Target, a bacterial ferredoxin: MIANYGYKDGSGEFFISIDTDLCNGCENCVPACPTGALEIILNDYDEKVAAVTDKQRRQLKYSCAPCKPVSDRPVLPCVAVCQPVAIRHSW

Starting design, a 74-residue helical minibinder: SQNAQIFIDALEEAFEDVDDPDPYQVMDKVDDPEFQALLKEKGASDKFIDIVKKNPAVAMVFIDMFLDKLAARR

Here is the predicted structure of the unmutated complex.
Amino acid sequence: MIANYGYKDGSGEFFISIDTDLCNGCENCVPACPTGALEIILNDYDEKVAAVTDKQRRQLKYSCAPCKPVSDRPVLPCVAVCQPVAIRHSW
Amino acid sequence: SQNAQIFIDALEEAFEDVDDPDPYQVMDKVDDPEFQALLKEKGASDKFIDIVKKNPAVAMVFIDMFLDKLAARR
Repeated sequence: MIANYGYKDGSGEFFISIDTDLCNGCENCVPACPTGALEIILNDYDEKVAAVTDKQRRQLKYSCAPCKPVSDRPVLPCVAVCQPVAIRHSW
Repeated sequence: SQNAQIFIDALEEAFEDVDDPDPYQVMDKVDDPEFQALLKEKGASDKFIDIVKKNPAVAMVFIDMFLDKLAARR
């Protein structure tokens, strides 16, 4: 199942999608995030999965800015450490 | 985050006597056992240290934040 966290406004769509069927609960993405936007939750199926914190899900454009400079960076830290490739960004 | 601040603080200490360190000098510190010990001293977990050692993309973001902070001071 895909959990989508984020928002759409006049400047664009800012969603992080977590595939809870692929996520293995390893927690590697949590320390990899420079702004602390990710946490581990126990979902409705009692599975440990990554999620965007309530605080940050309404400001992801800004929370992710250190990883998305105007000039290219090859890989997002949270994506790079996610071996099952469970994390995607809409932007 | 707390981990990003610990990493940047450790870099500030490690490079306090170096004027304008280049990104390669800074990236080399990630594999330095003394730097890893400094991270632990400042509160970093073994998991965090392992992640930055094994994932250059993670280390590079924190390093760029450090270099930006140094540039802002000049």

The target site is rich in proline and largely nonpolar. N28, P31, A32, P66, C67, P77, A80 and V81 lie in helices, and C26, E27, C33, P34, T35, G36 and V75 in loops. All structures and binding outcomes here are predictions, untested by experiment.

Each mutant is made from, and compared with, the working design, the best binder so far. From here on, residues belong to the binder unless marked as the target's.

Mutant 1 carries V58Q, V61I and F62Y in helix 5. V58 rests on target A32 and P77, V61 on target P34, P66, C67 and P77, and F62 on target P34. Is it predicted to bind more strongly or more weakly?

Result: Far more weakly. No reliable pose emerges. Added polarity and bulk probably suit this nonpolar patch poorly.

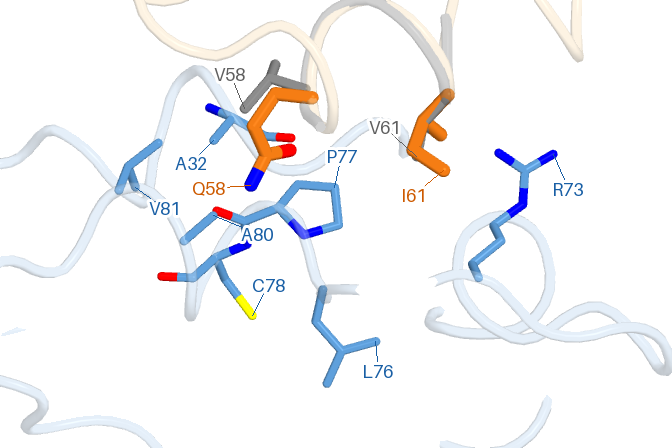
V61I and V58Q overlaid on the earlier pose near target A32 and P77, with old side chains gray, new ones orange and target residues blue. The close-ups each come from a single predicted structure, whose polar contacts are dashed; only those that persist from model to model count as bonds in the text.

Mutant 2 carries K47I and I51L in helix 4. K47 hydrogen-bonds to target N28 and the target C26 backbone and lies against target E27; I51 contacts target N28 and P31. Is predicted binding worse or better?

Result: Worse. L51 adds target V81, but I47 only grazes target N28 and P31. Losing the lysine's hydrogen bonds is the likely cost.

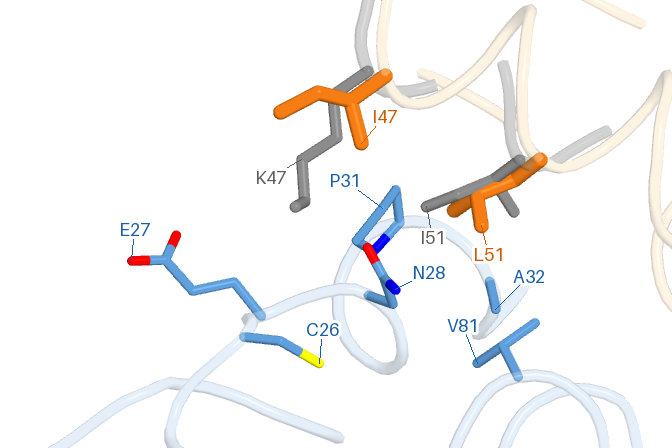
I51L and K47I near target C26, N28, P31 and V81.

Mutant 3 carries N55V and A57M. Loop residue N55 contacts target V81, while A57 in helix 5 brushes target V75, P77 and A80. Which way does predicted affinity shift?

Result: Downward. V55 keeps target V81, M57 lies against target P74, V75 and P77, and K47 shifts its packing from target N28 to P31. These contacts do not clearly explain the drop.

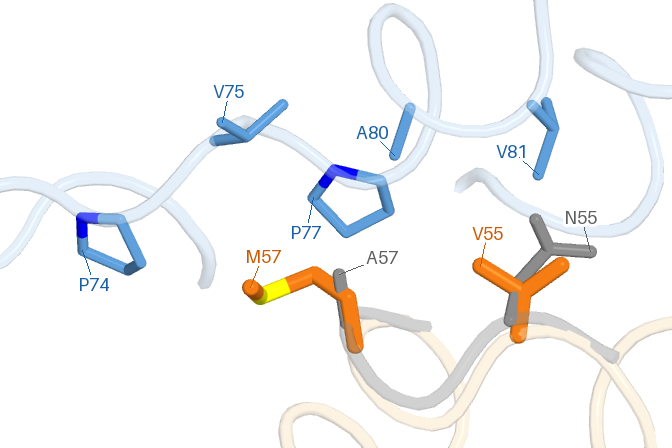
A57M and N55V near target P74, V75, P77 and V81.

Mutant 4 carries K47G and N55M, replacing the lysine bonded to target C26 and N28 and the asparagine against target V81. Does it lose predicted affinity?

Result: Yes, a great deal. Its placement becomes uncertain, plausibly because glycine has no side chain to supply the lysine's bonds and may also loosen helix 4.

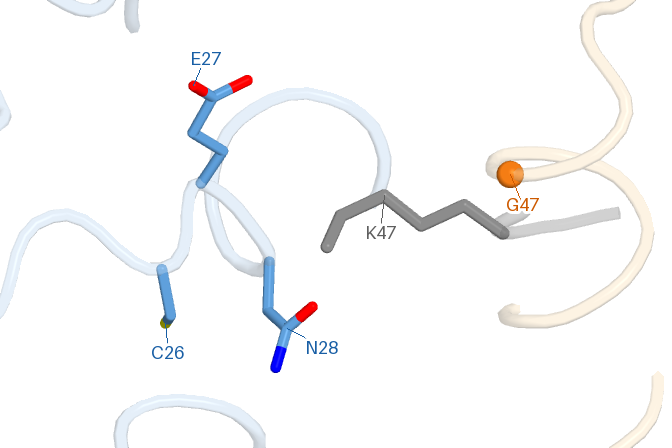
K47G beside target C26, E27 and N28.

Mutant 5 carries S1L, F62R and D64N. N-terminal S1 hydrogen-bonds to the target backbone at C33 and P34 and touches target T35. F62 rests on target P34; D64, also in helix 5, has no lasting contact. Is modelled binding impaired?

Result: Yes, severely, with no dependable pose. Leucine lacks serine's hydroxyl, and arginine probably brings an unwelcome charge against the proline.

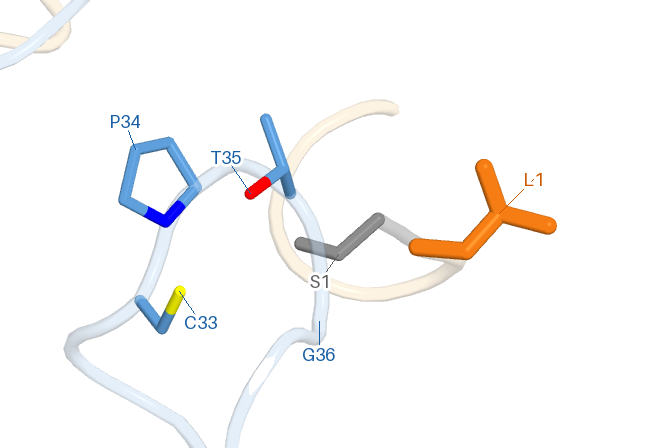
S1L overlaid on the earlier pose near target C33, P34 and T35.

Mutant 6 carries A4L, V26A and F62H. A4 in helix 1 and F62 both contact target P34, while V26 in helix 2 has no regular target partner. Is it a stronger or weaker predicted binder?

Result: Stronger, and it becomes the working design. L4 and H62 both meet target P34; K47 gains target P31, and S1 loses its bond to target C33. Leucine may cover the proline more fully while histidine keeps a flat ring against it, though no substitution is tested alone.

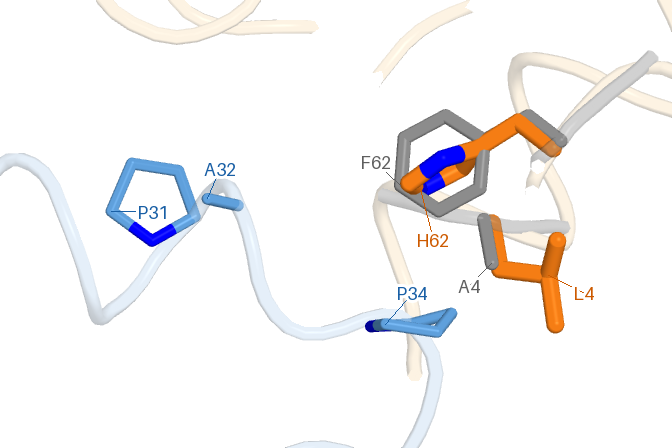
F62H and A4L around target P34.

Mutant 7 carries S1T, N3Q and V61G. S1 bonds to the target P34 backbone, N3 in helix 1 skims target P31, and V61 contacts target P34, C67 and P77. Is computed binding worse or better?

Result: Far worse. No pose can be trusted. Glycine probably leaves a hole in the interface and destabilizes helix 5.

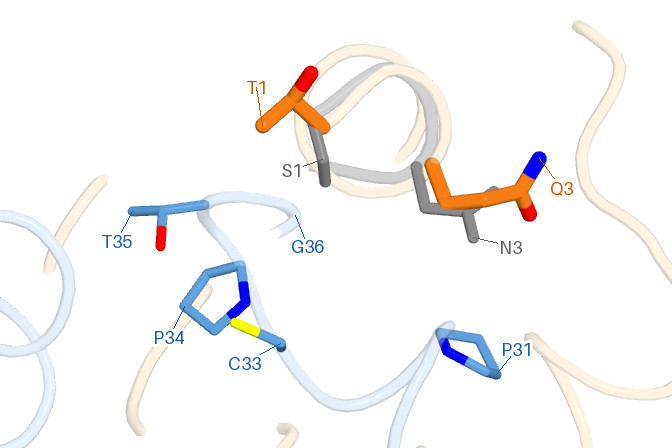
S1T and N3Q overlaid on the earlier pose near target P31, P34 and T35.

Mutant 8 carries E34K and A57T. E34 in helix 3 has no lasting target contact, and A57 lightly touches target V75, P77 and A80. Which way is affinity expected to move?

Result: Downward. T57 settles on target P77, K34 stays unengaged, and K47 stops packing against target N28. Beta-branched threonine may suit the helix poorly, or the charge reversal may matter.

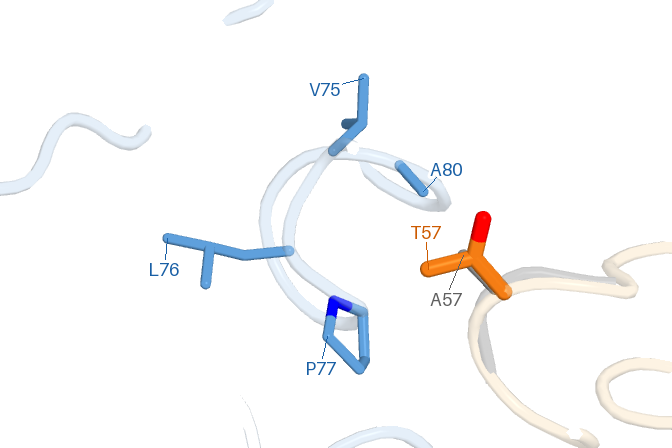
A57T near target V75, P77 and A80.

Mutant 9 carries F48L and M65K. F48 in helix 4 rests on target P31, and M65 in helix 5 spans target P34 and P66. Is predicted affinity lost?

Result: Yes, heavily. L48 keeps target P31, but K65 retains only target P66, and V61 loses target P34. New hydrogen bonds from N3 and L4 to the target backbone apparently cannot compensate. A charge beside the prolines may disrupt nonpolar packing.

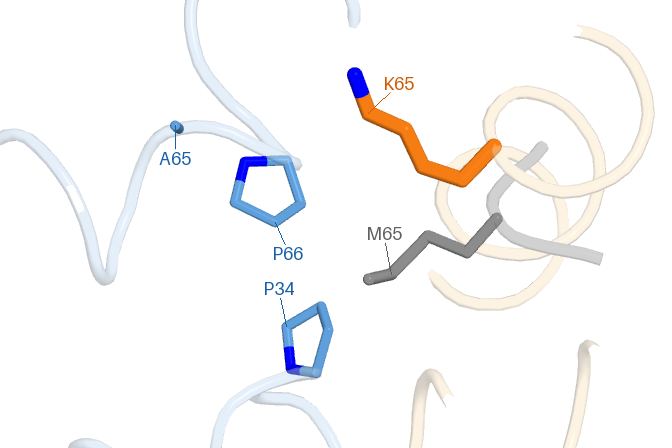
M65K near target P34 and P66.

Mutant 10 carries V30I, Q36L and H62L. V30 and Q36, in helices 2 and 3, lack stable target contacts; H62 lies against target P34. Is predicted binding impaired?

Result: Yes, greatly. L62 scarcely reaches target P34, V61 loses it, and K47 loses its bond to target N28 and its contact with target P31. A ring at position 62 may matter more than hydrophobicity alone.

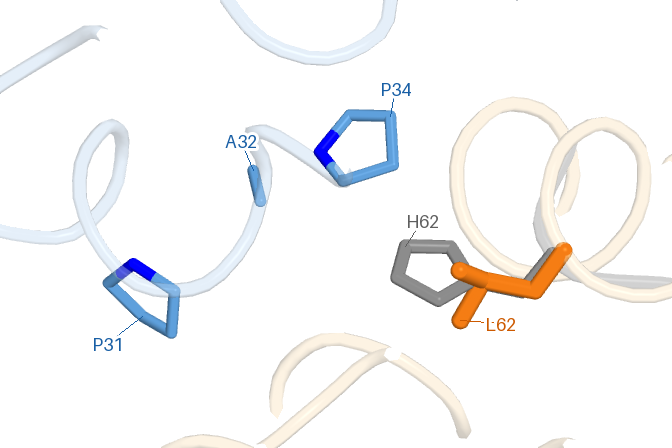
H62L near target P31, A32 and P34.

Mutant 11 carries K47G, F48L and V58E. K47 bonds to target C26 and N28, F48 meets target P31, and V58 meets target A32 and P77. Is modelled binding stronger or weaker?

Result: Much weaker, with no settled pose. Removing the lysine's bonds while pushing a carboxylate into a nonpolar patch is probably costly.

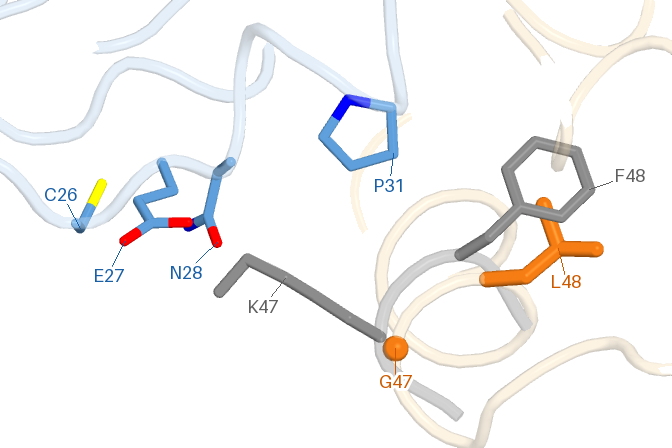
K47G and F48L overlaid on the earlier pose near target C26, N28 and P31.

Mutant 12 carries S1L, N55F and V58L. S1 bonds to target P34, N55 touches target V81, and V58 sits on target A32 and P77. Is binding expected to be worse or better?

Result: Far worse. The binder cannot be placed reliably. The serine hydroxyl is gone, and the larger side chains may crowd the interface.

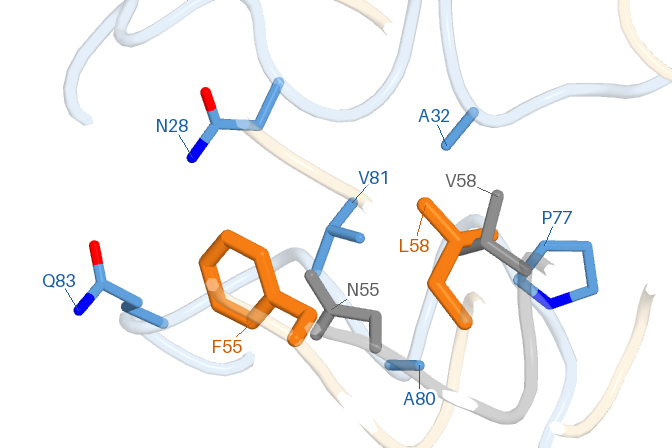
V58L and N55F near target A32, P77 and V81.

Mutant 13 carries K47Q, N55P and A57P. K47 bonds to target C26 and N28, N55 meets target V81, and A57 skims target V75, P77 and A80. Which way does computed affinity go?

Result: Sharply downward, leaving no convincing pose. Prolines may distort the entry into helix 5, and glutamine lacks lysine's reach and charge.

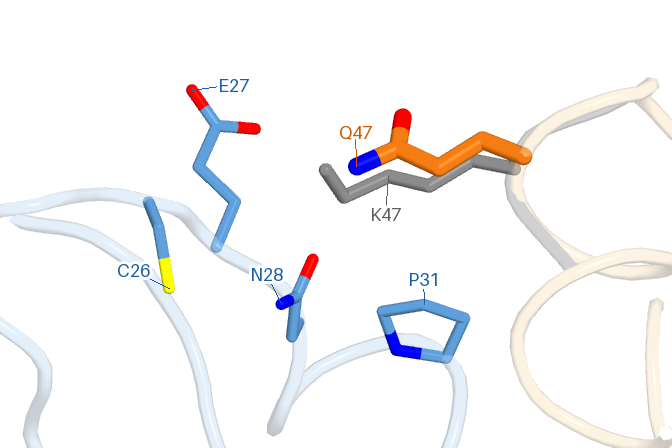
K47Q overlaid on the earlier pose near target C26, E27 and N28.

Mutant 14 carries L4A, I8T and Q25E. L4 covers target P34, while I8 and Q25, in helices 1 and 2, have no regular target partners. Does it lose predicted affinity?

Result: Yes. A4 only grazes target P34, and M65 loses that contact. This suggests a larger side chain helps at position 4, although the other substitutions may contribute.

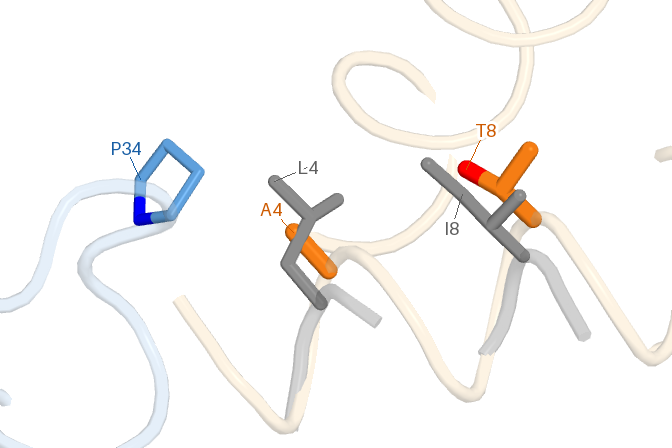
L4A and I8T with target P34.

Mutant 15 carries S1P, K47N and V61Y. S1 bonds to target P34 and K47 to target C26 and N28; V61 nestles among target P34, C67 and P77. Is computed binding impaired?

Result: Yes, badly, and the pose is unresolved. Tyrosine is probably too large for the valine's space, while proline and the shorter asparagine may forfeit hydrogen bonds.

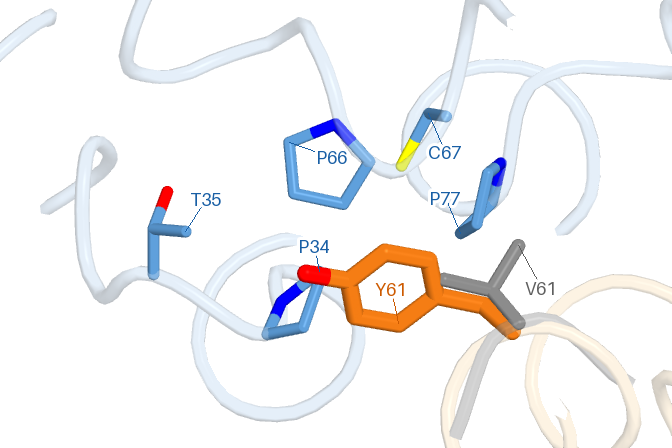
V61Y overlaid on the earlier pose near target P34, P66, C67 and P77.

Mutant 16 carries Y24Q in helix 2 and M60A in helix 5. Neither original residue touches the target consistently. Is it a stronger or weaker predicted binder?

Result: Stronger, and it becomes the working design. Neither new residue makes a lasting target contact, so the contacts leave the gain unexplained.

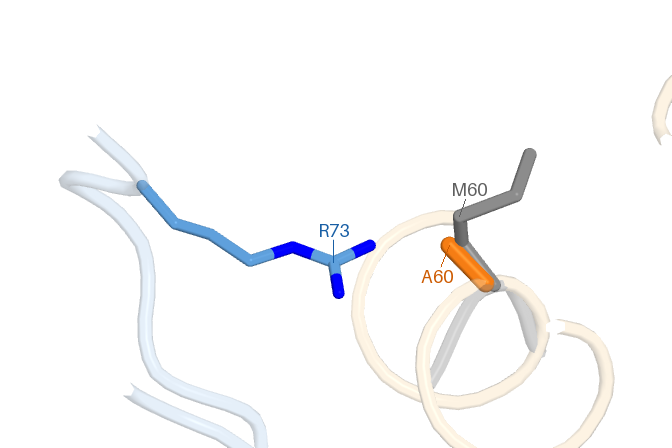
M60A with target R73.

Mutant 17 carries L4I and V61A. L4 rests on target P34, and V61 on target P34, P66, C67 and P77. Is predicted binding worse or better?

Result: Worse. I4 keeps target P34, but A61 reaches only target P77. Alanine appears too small to fill the space.

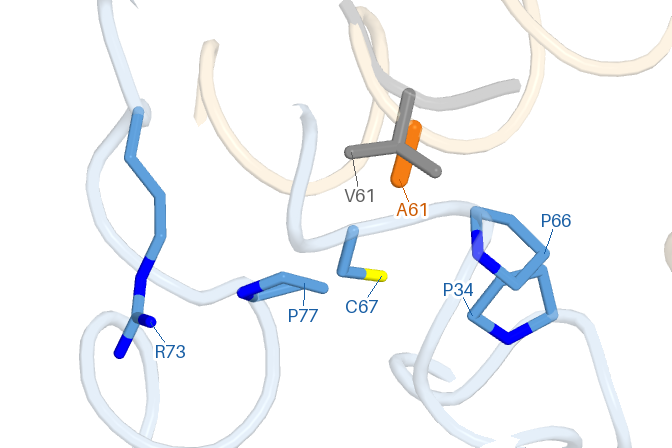
V61A near target P34, P66, C67 and P77.

The best design is mutant 16, which carries A4L, Y24Q, V26A, M60A and F62H and is predicted to bind far better than the start: SQNLQIFIDALEEAFEDVDDPDPQQAMDKVDDPEFQALLKEKGASDKFIDIVKKNPAVAAVHIDMFLDKLAARR

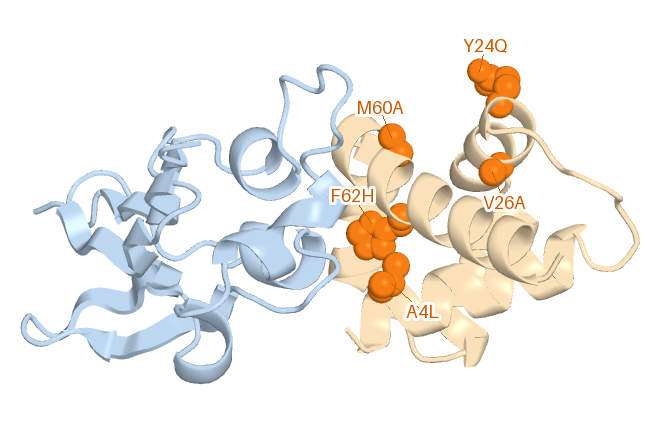
The final complex, with the target pale blue, the binder pale orange and side chains that differ from the start as orange spheres.

The predictions favor a binder that fits closely over this target's prolines. Target P34 is surrounded by leucine at 4, valine at 61, a ring such as histidine at 62 and uncharged methionine at 65. V61 also reaches target P66, C67 and P77, while compact V58 covers target A32 and P77. Nonpolar F48 and I51 cover target P31, and N55 meets target V81. Hydrogen bonds complete the interface, from S1 to the target P34 backbone and from K47 to target N28 and the target C26 backbone.

The predictions disfavor shrinking or enlarging V61, enlarging A57 or V58, placing charge at 58, 62 or 65, and replacing S1, K47 or N55. Because every mutant combines substitutions, each preference is an inference. Positions outside the contact surface can matter too, but on it the favored pattern is snug, mostly nonpolar packing flanked by hydrogen bonds.